Designing a minibinder against a COQ10 START domain protein

The target is a coenzyme Q-binding protein COQ10 START domain-containing protein from Bacteroidota.

Target sequence: MIYKLERSQFFKCDLEEAWAFFTDPNNLATITPDTLNFKVLDTFDKPEIYEGMIINYHVTPLLGVRLSWKTRIMEVVPHVSFIDNQEKGPYKLWRHKHEFFAEDGGVRVKDTVQYAMPFGILGAVAHKVIVKKKLREIFDYRQDTLEKILNNPKYD

Starting binder sequence: QHHHHLTPKEQAAIRQLIASMQKALLLILEIIAVLAEQLDDDDDDDDDDDDDDDDDDIRRLIKKLIAVAEIMMGLMMYLRQELQQQ

Predicted complex (target, then binder):
């Protein structure tokens, strides 16, 4: 079973500013809830993503258990889109597409996550009872945090 | 990222452990669903019946069962990752 999570958010900034923010892997932890203990393991000489780039994380998405996650950046179209693809991690499938649309007064950023649970029928039940709600909460936090970062004056 | 080399016997034991944990976790998730259904039925009627202490106990039990389920699911995912690195 492949599930989908979609979010769309408008930012009062220009496309280049949004692109720079979302393509800097050092910004991933700042938009992820503290409860996940999200930590980027790699150190980057230049904080800009590129086609084929590997990013390794530790994350505790479920209570008390630290998991490893390896992402490959794919299908980069500068200032238009890119994909975070799980190469190794807790999901059977995790593919996160980021899309950027210039609109009057700013930029619209669309997140499309396609994911699948491991463990067959157990995974489907765990998704219904636990994981779907947790992912919603993570992306709600991300949306609220991005609102503060990209839609507020930087001099506060 | 680190991983341990596992013998075939150790890999088989871990697969059996995961299978046993799957059975236990399915039972826990089923119990959570049954308990949650009891709360939804009460909310629909909403007769101000004030057996709220019983509902609070059920909600507290559900919260604990979810915590156990989360720990078990995380351990199962961890063990799956260890097997995938072989």
């Amino acid at each position: 079973m492949i599930y989908k999570l979609e979010r769309s958010q408008f930012f009062k900034c220009d496309l280049e500013e949004a692109w720079a923010f979302f393509t800097d892997p050092n910004n991933l932890a700042t938009i992820t809830p503290d409860t996940l203990n999200f930590k980027v393991l790699d150190t980057f000489d230049k904080p800009e993503i590129y086609e084929g780039m590997i990013i390794n994380y530790h994350v505790t998405p479920l209570l008390g258990v630290r998991l490893s996650w390896k992402t490959r950046i794919m299908e980069v179209v500068p200032h238009v889109s890119f994909i975070d693809n799980q190469e190794k991690g807790p999901y059977k499938l995790w593919r996160h597409k980021h899309e950027f649309f210039a609109e009057d007064g700013g930029v619209r950023v669309k997140d499309t996550v396609q994911y699948a649970m491991p463990f067959g029928i157990l995974g489907a039940v765990a998704h219904k009872v636990i994981v779907k709600k947790k992912l919603r909460e993570i992306f709600d936090y991300r949306q609220d945090t991005l609102e503060k970062i990209l839609n507020n004056p930087k001099y506060d | 990222q680190h991983h341990h080399h596992l013998t075939p016997k150790e890999q088989a034991a871990i697969r059996q452990l995961i299978a046993s944990m799957q059975k236990a976790l399915l039972l826990i998730l089923e119990i959570i669903a049954v308990l949650a259904e009891q709360l939804d039925d009460d909310d629909d009627d909403d007769d101000d019946d004030d057996d709220d202490d019983d509902d609070d106990d059920i909600r507290r039990l559900i919260k604990k069962l979810i915590a156990v389920a989360e720990i078990m699911m995380g351990l199962m995912m961890y063990l799956r990752q260890e097997l995938q690195q072989q």

All structures and effects described here are model-based predictions, and none has been checked by experiment.

We begin with the binder replacements L26Y, L29V and L75A, which together are computed to be unfavorable. In the parent sequence, L26 and L29 of the first helix cover the target's hydrophobic L122, V125, A126 and V129, while L75 of the second helix meets target V65. The variant cannot be placed reliably on the target, so we can only suspect that reshaping these leucines spoils the fit.

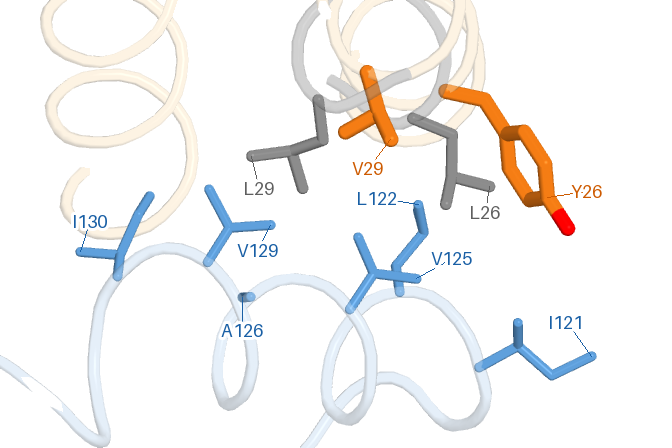
Binder replacements L29V and L26Y near target L122, V125 and V129, with old side chains in gray, new ones in orange and target residues in blue. Throughout, dashed lines are the polar contacts of just the one model drawn; the text follows the consensus of the predictions, so the two can differ.

Combining L26Y with L29N and M76L is expected to reduce affinity sharply. Again the binding arrangement is uncertain. Asparagine puts a polar amide where leucine lay against target V125, A126 and V129, a plausible cost, although M76L also alters a residue that touched target F119 and L122.

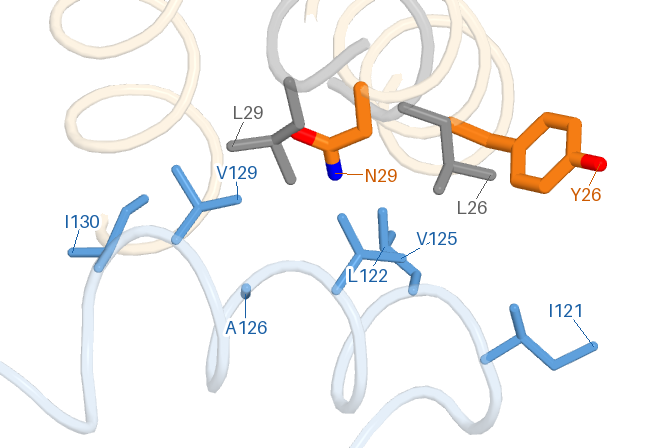
Binder replacements L29N and L26Y near target L122, V125, A126 and V129.

Next, L25Y, L75P and Q81R are computed to be strongly unfavorable, and no dependable complex emerges. The parent's L25 touches target L122, and its Q81 hydrogen-bonds to the backbone of target S68. Either interaction could suffer, and proline at 75 may also distort the second helix.

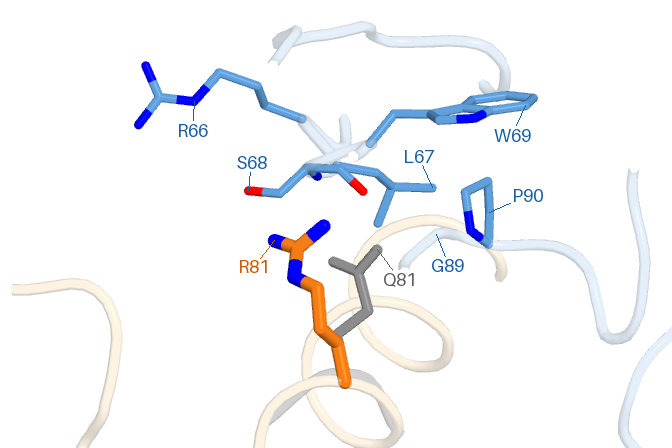
Binder replacement Q81R, with the variant laid onto the parent's pose, near target R66, L67 and S68.

The pair M73E and L75I is also expected to reduce affinity greatly. M73 lies against target L62 and I130, neither of which can compensate a buried charge. That makes glutamate the likelier culprit, though we have no trustworthy geometry for the variant.

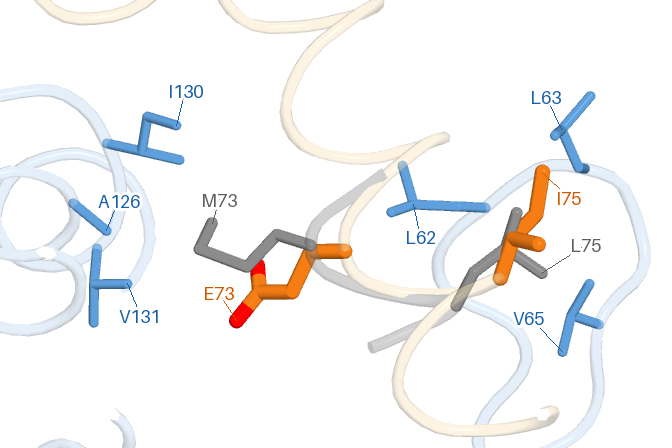
Binder replacements M73E and L75I near target L62, V65 and I130.

With L26I and A67S, the result is computed to be unfavorable. Leucine at 26 reached target L122 and V125, whereas isoleucine, which branches closer to the backbone, only grazes L122. Serine keeps alanine's faint contact with target L63, and binder M73 loses target I130. Thinner hydrophobic coverage probably explains the decline.

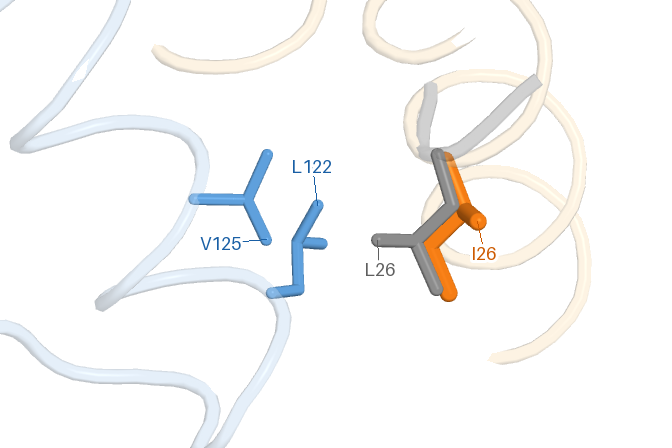
Binder replacement L26I near target L122 and V125.

A large reduction in affinity is expected for L29I with I71V. These look conservative, yet the variant has no well-defined position on the target. Isoleucine may fit target V125, A126 and V129 less well than leucine, and valine shortens the side chain that met target L63. Both are also less suited to a helix than the residues they replace.

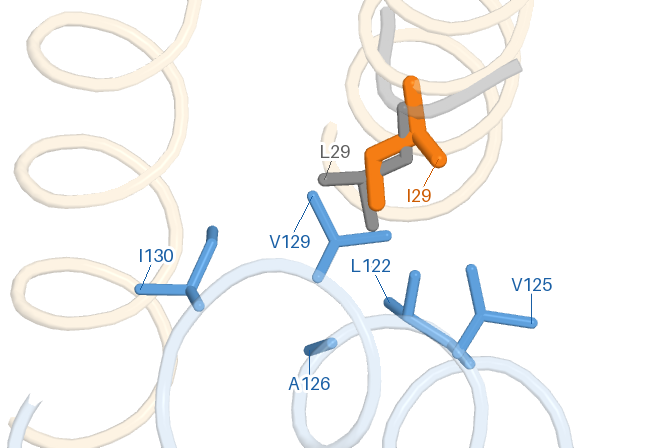
Binder replacement L29I near target V125, A126 and V129.

Now take L26Q with L29V, computed to be highly unfavorable. The new contacts cannot be established, but one side chain becomes polar and the other shorter, both facing the nonpolar target helix that runs through L122 and V129. I infer that this surface needs fuller hydrophobic cover.

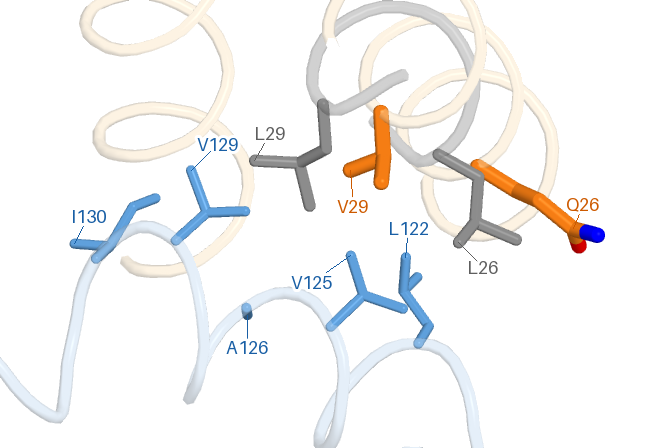
Binder replacements L29V and L26Q near target L122, V125 and V129.

L26M with R80Q is expected to enhance affinity. Methionine keeps target L122 and V125 and also reaches I121, as a flexible, unbranched side chain can. Glutamine stays against target F119 but gives up arginine's contact with P118 and its hydrogen bonds to the G89 and P90 backbone. Binder E70 and M73 also lose target I130 and L62, respectively. The added reach may outweigh these losses, but we cannot separate the replacements. Both enter the parent sequence.

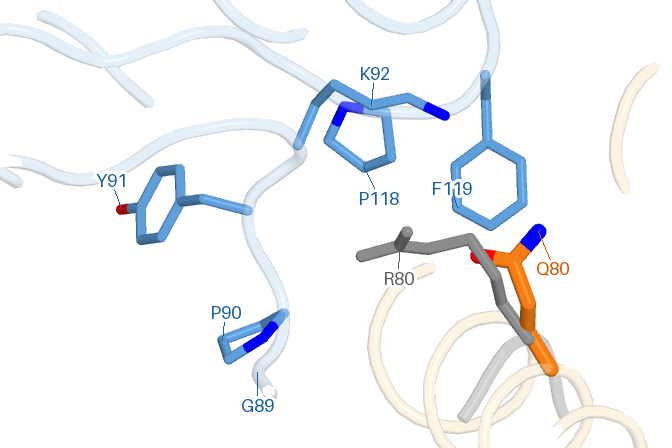
Binder replacement R80Q near target G89, P90, P118 and F119.

The variant carrying L25A, L29A and D42N is computed to be unfavorable. Alanine at 25 still meets target L122, but at 29 it only brushes V125, where leucine spanned target V125, A126, V129 and I130. Position 42, in a loop, stays away from the interface. Other contacts shift in both directions, yet the vacancy at 29 seems the best explanation.

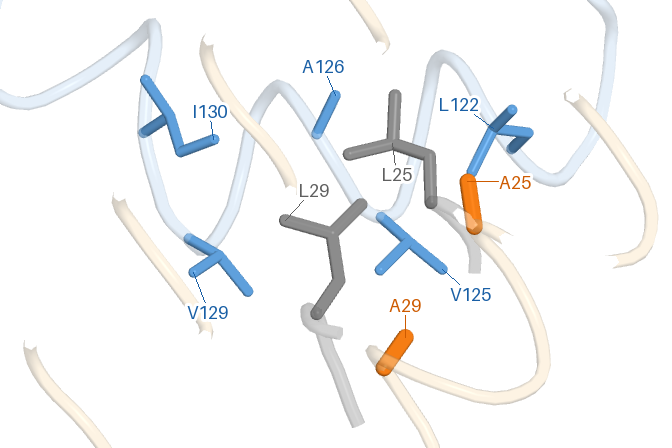
Binder replacements L29A and L25A near target L122, V125, V129 and I130.

Together, I71F, M73L and Q85D are computed to be favorable. The phenylalanine ring keeps target L63 and takes over V65 from binder L75. Position 73 remains hydrophobic while trading target I130 for F119, and binder E70 regains I130. Aspartate gives the previously unengaged position 85 a salt bridge to target K88. Any of these could contribute, and all three replacements are carried forward.

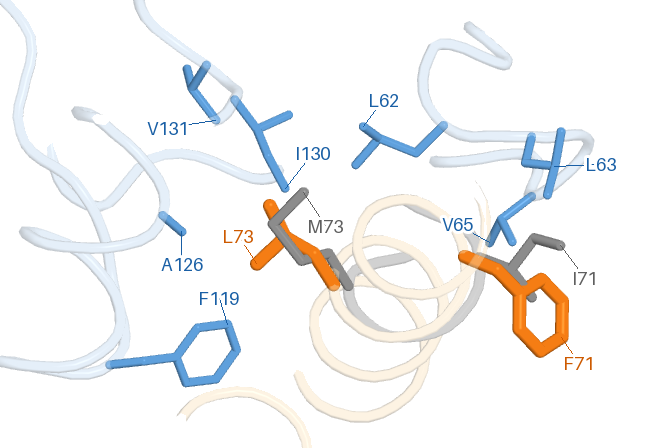
Binder replacements M73L and I71F near target L63, V65, F119 and I130.

For M26F, A67M and L73S, affinity is expected to fall steeply, and the complex is no longer reliably predicted. A rigid ring may not follow methionine across target I121, L122 and V125. Methionine adds bulk near target L63, and serine removes the leucine that met target F119. This is another setback involving a polar residue at 73, though again in company.

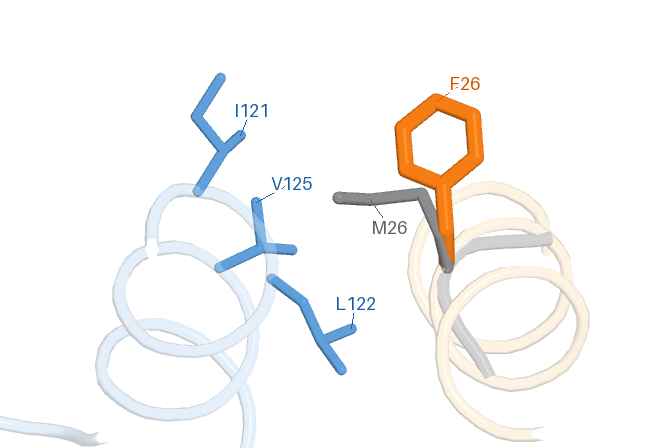
Binder replacement M26F, with the variant laid onto the parent's pose, near target I121, L122 and V125.

A67R, F71W and L75I are computed to be roughly neutral. Arginine makes fuller contact with target L63 than alanine did, while tryptophan keeps L63 but loses V65. Isoleucine at 75, like leucine, only skims target V65. Gain and loss may cancel, and the parent sequence stays.

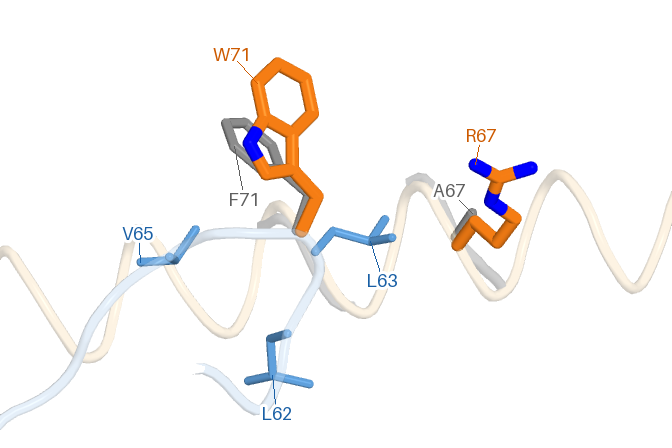
Binder replacements F71W and A67R near target L62, L63 and V65.

Enhanced affinity is expected from Q1N, Q22K and A33I. Isoleucine reaches target V129, which alanine at 33 did not, extending the first helix's hydrophobic face. Lysine still lies along target F119 and L122, although glutamine's hydrogen bond to the F119 backbone disappears, as does the one from position 1 to target H58. Elsewhere, binder M77 gains target L62 and binder I18 loses F119. The added nonpolar contacts are a plausible source of the gain, and this becomes the parent sequence.

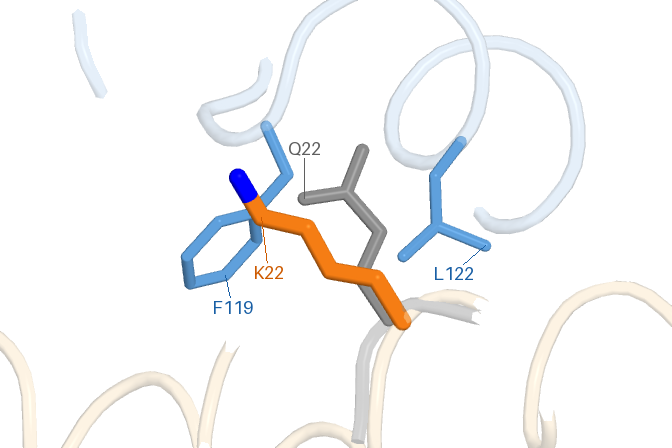
Binder replacement Q22K near target F119 and L122.

K22M with D85R is expected to leave affinity about unchanged. Methionine touches target F119 and L122 just as lysine does, suggesting that the length of the side chain matters more than its charge. Arginine exchanges the salt bridge to target K88 for a hydrogen bond to target S68. Neither replacement is retained.

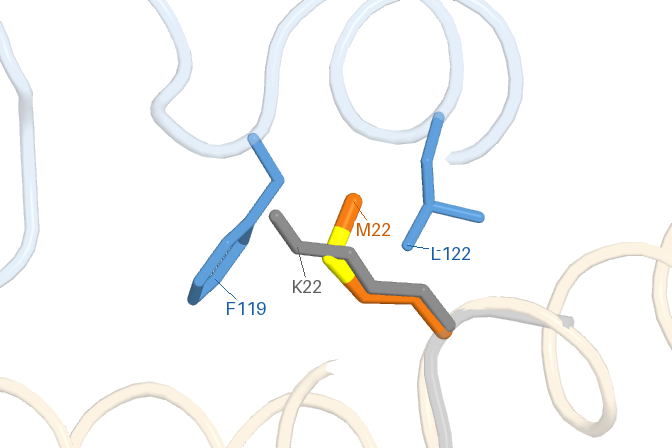
Binder replacement K22M near target F119 and L122.

The combination of I32F and M76A is computed to be unfavorable. Phenylalanine at 32 meets the same target V129 as isoleucine did. Alanine at 76 holds target F119 but falls short of L122, and binder M77 loses target L62, while binder L73 picks up target A126. Shrinking position 76 may leave a gap, though the larger ring could also be awkward.

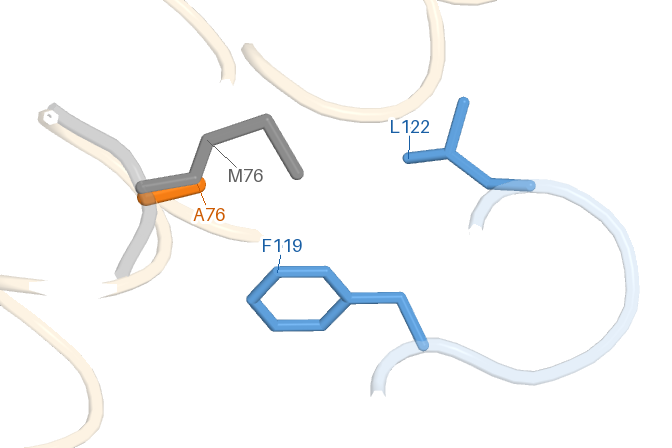
Binder replacement M76A near target F119 and L122.

K22R with E70K is expected to reduce affinity. Arginine keeps the contacts of lysine at 22 and adds a hydrogen bond to the backbone of target F119. At 70, however, the salt bridge to target K134 gives way to two positive charges close together. Binder L73 and M77 also lose hydrophobic contacts. Charge repulsion is the most natural reading.

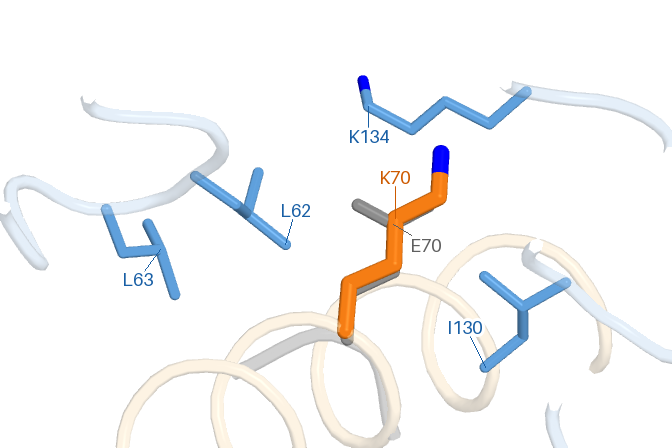
Binder replacement E70K near target L62, I130 and K134.

E30M with G74I is computed to be favorable. Position 30 does not engage the target with either residue. Glycine at 74 only came near target L62, V65 and L67, whereas isoleucine nestles against P61, V65 and L67. Binder F71 gains target L62 as E70, L73 and M77 release it, and binder Y78 gains target V65. Filling this space probably drives the improvement, although methionine could help indirectly. Both join the parent sequence.

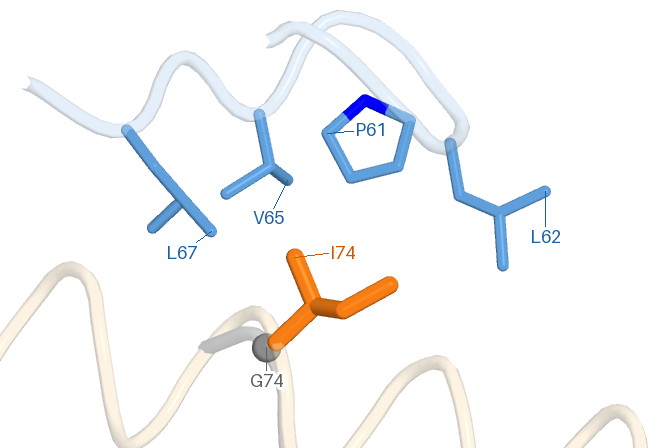
Binder replacement G74I near target P61, L62, V65 and L67.

With L27A, K63R and M76I, little change in affinity is expected. Binder positions 27 and 63 lie outside the interface before and after. Isoleucine preserves methionine's contact with target F119, which binder M77 now touches too. The hydrophobic cover seems much the same, and we keep the parent sequence.

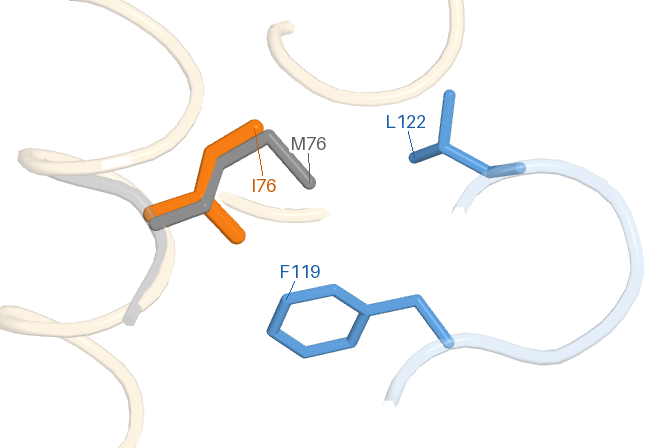
Binder replacement M76I near target F119 and L122.

The best design therefore carries Q1N, Q22K, L26M, E30M, A33I, I71F, M73L, G74I, R80Q and Q85D. It is computed to be far more favorable than the starting binder, and its interface is predicted with confidence.

Final binder sequence: NHHHHLTPKEQAAIRQLIASMKKALMLILMIIIVLAEQLDDDDDDDDDDDDDDDDDDIRRLIKKLIAVAEFMLILMMYLQQELQDQ

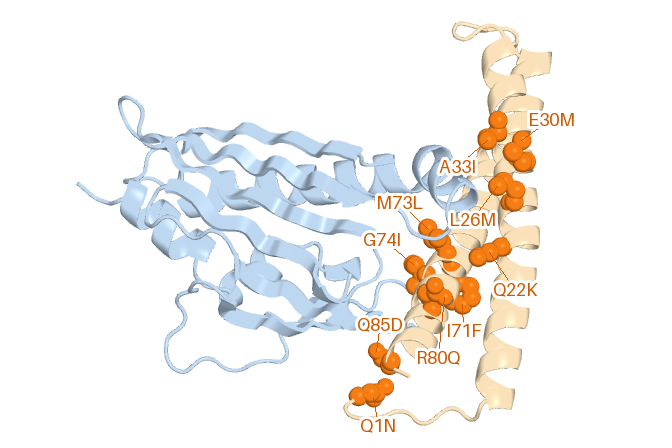
The whole final complex, with the target in pale blue, the binder in pale orange and side chains that differ from the start as orange spheres.

So what does this target want? Bearing in mind that every replacement was tried alongside others, the predictions favor broad hydrophobic coverage from both binder helices. On the first, L25, M26, L29, I32 and I33 cover the target helix from I121 to I130. Flexible methionine suits position 26, and leucine is the choice at 29, where every variant with another residue fares worse. Position 22 accepts a long side chain, lysine or methionine, beside target F119 and L122.

On the second helix, the predictions favor aromatic F71 and aliphatic I74 against the target loop from P61 to V65, with Y78 alongside. Nonpolar L73 and M76 meet target F119, as does Q80, while M77 reaches target L67, P90 and P118. Polar partners complete the surface. Binder E70 pairs with target K134, Q81 hydrogen-bonds to the backbone of target S68, and D85 pairs with target K88, though that last bridge appears exchangeable.

The predictions argue against aromatic or polar residues at 26, polar residues at 29 or 73, alanine at 29 or 76, proline within the second helix, and a positive charge at 70 facing target K134.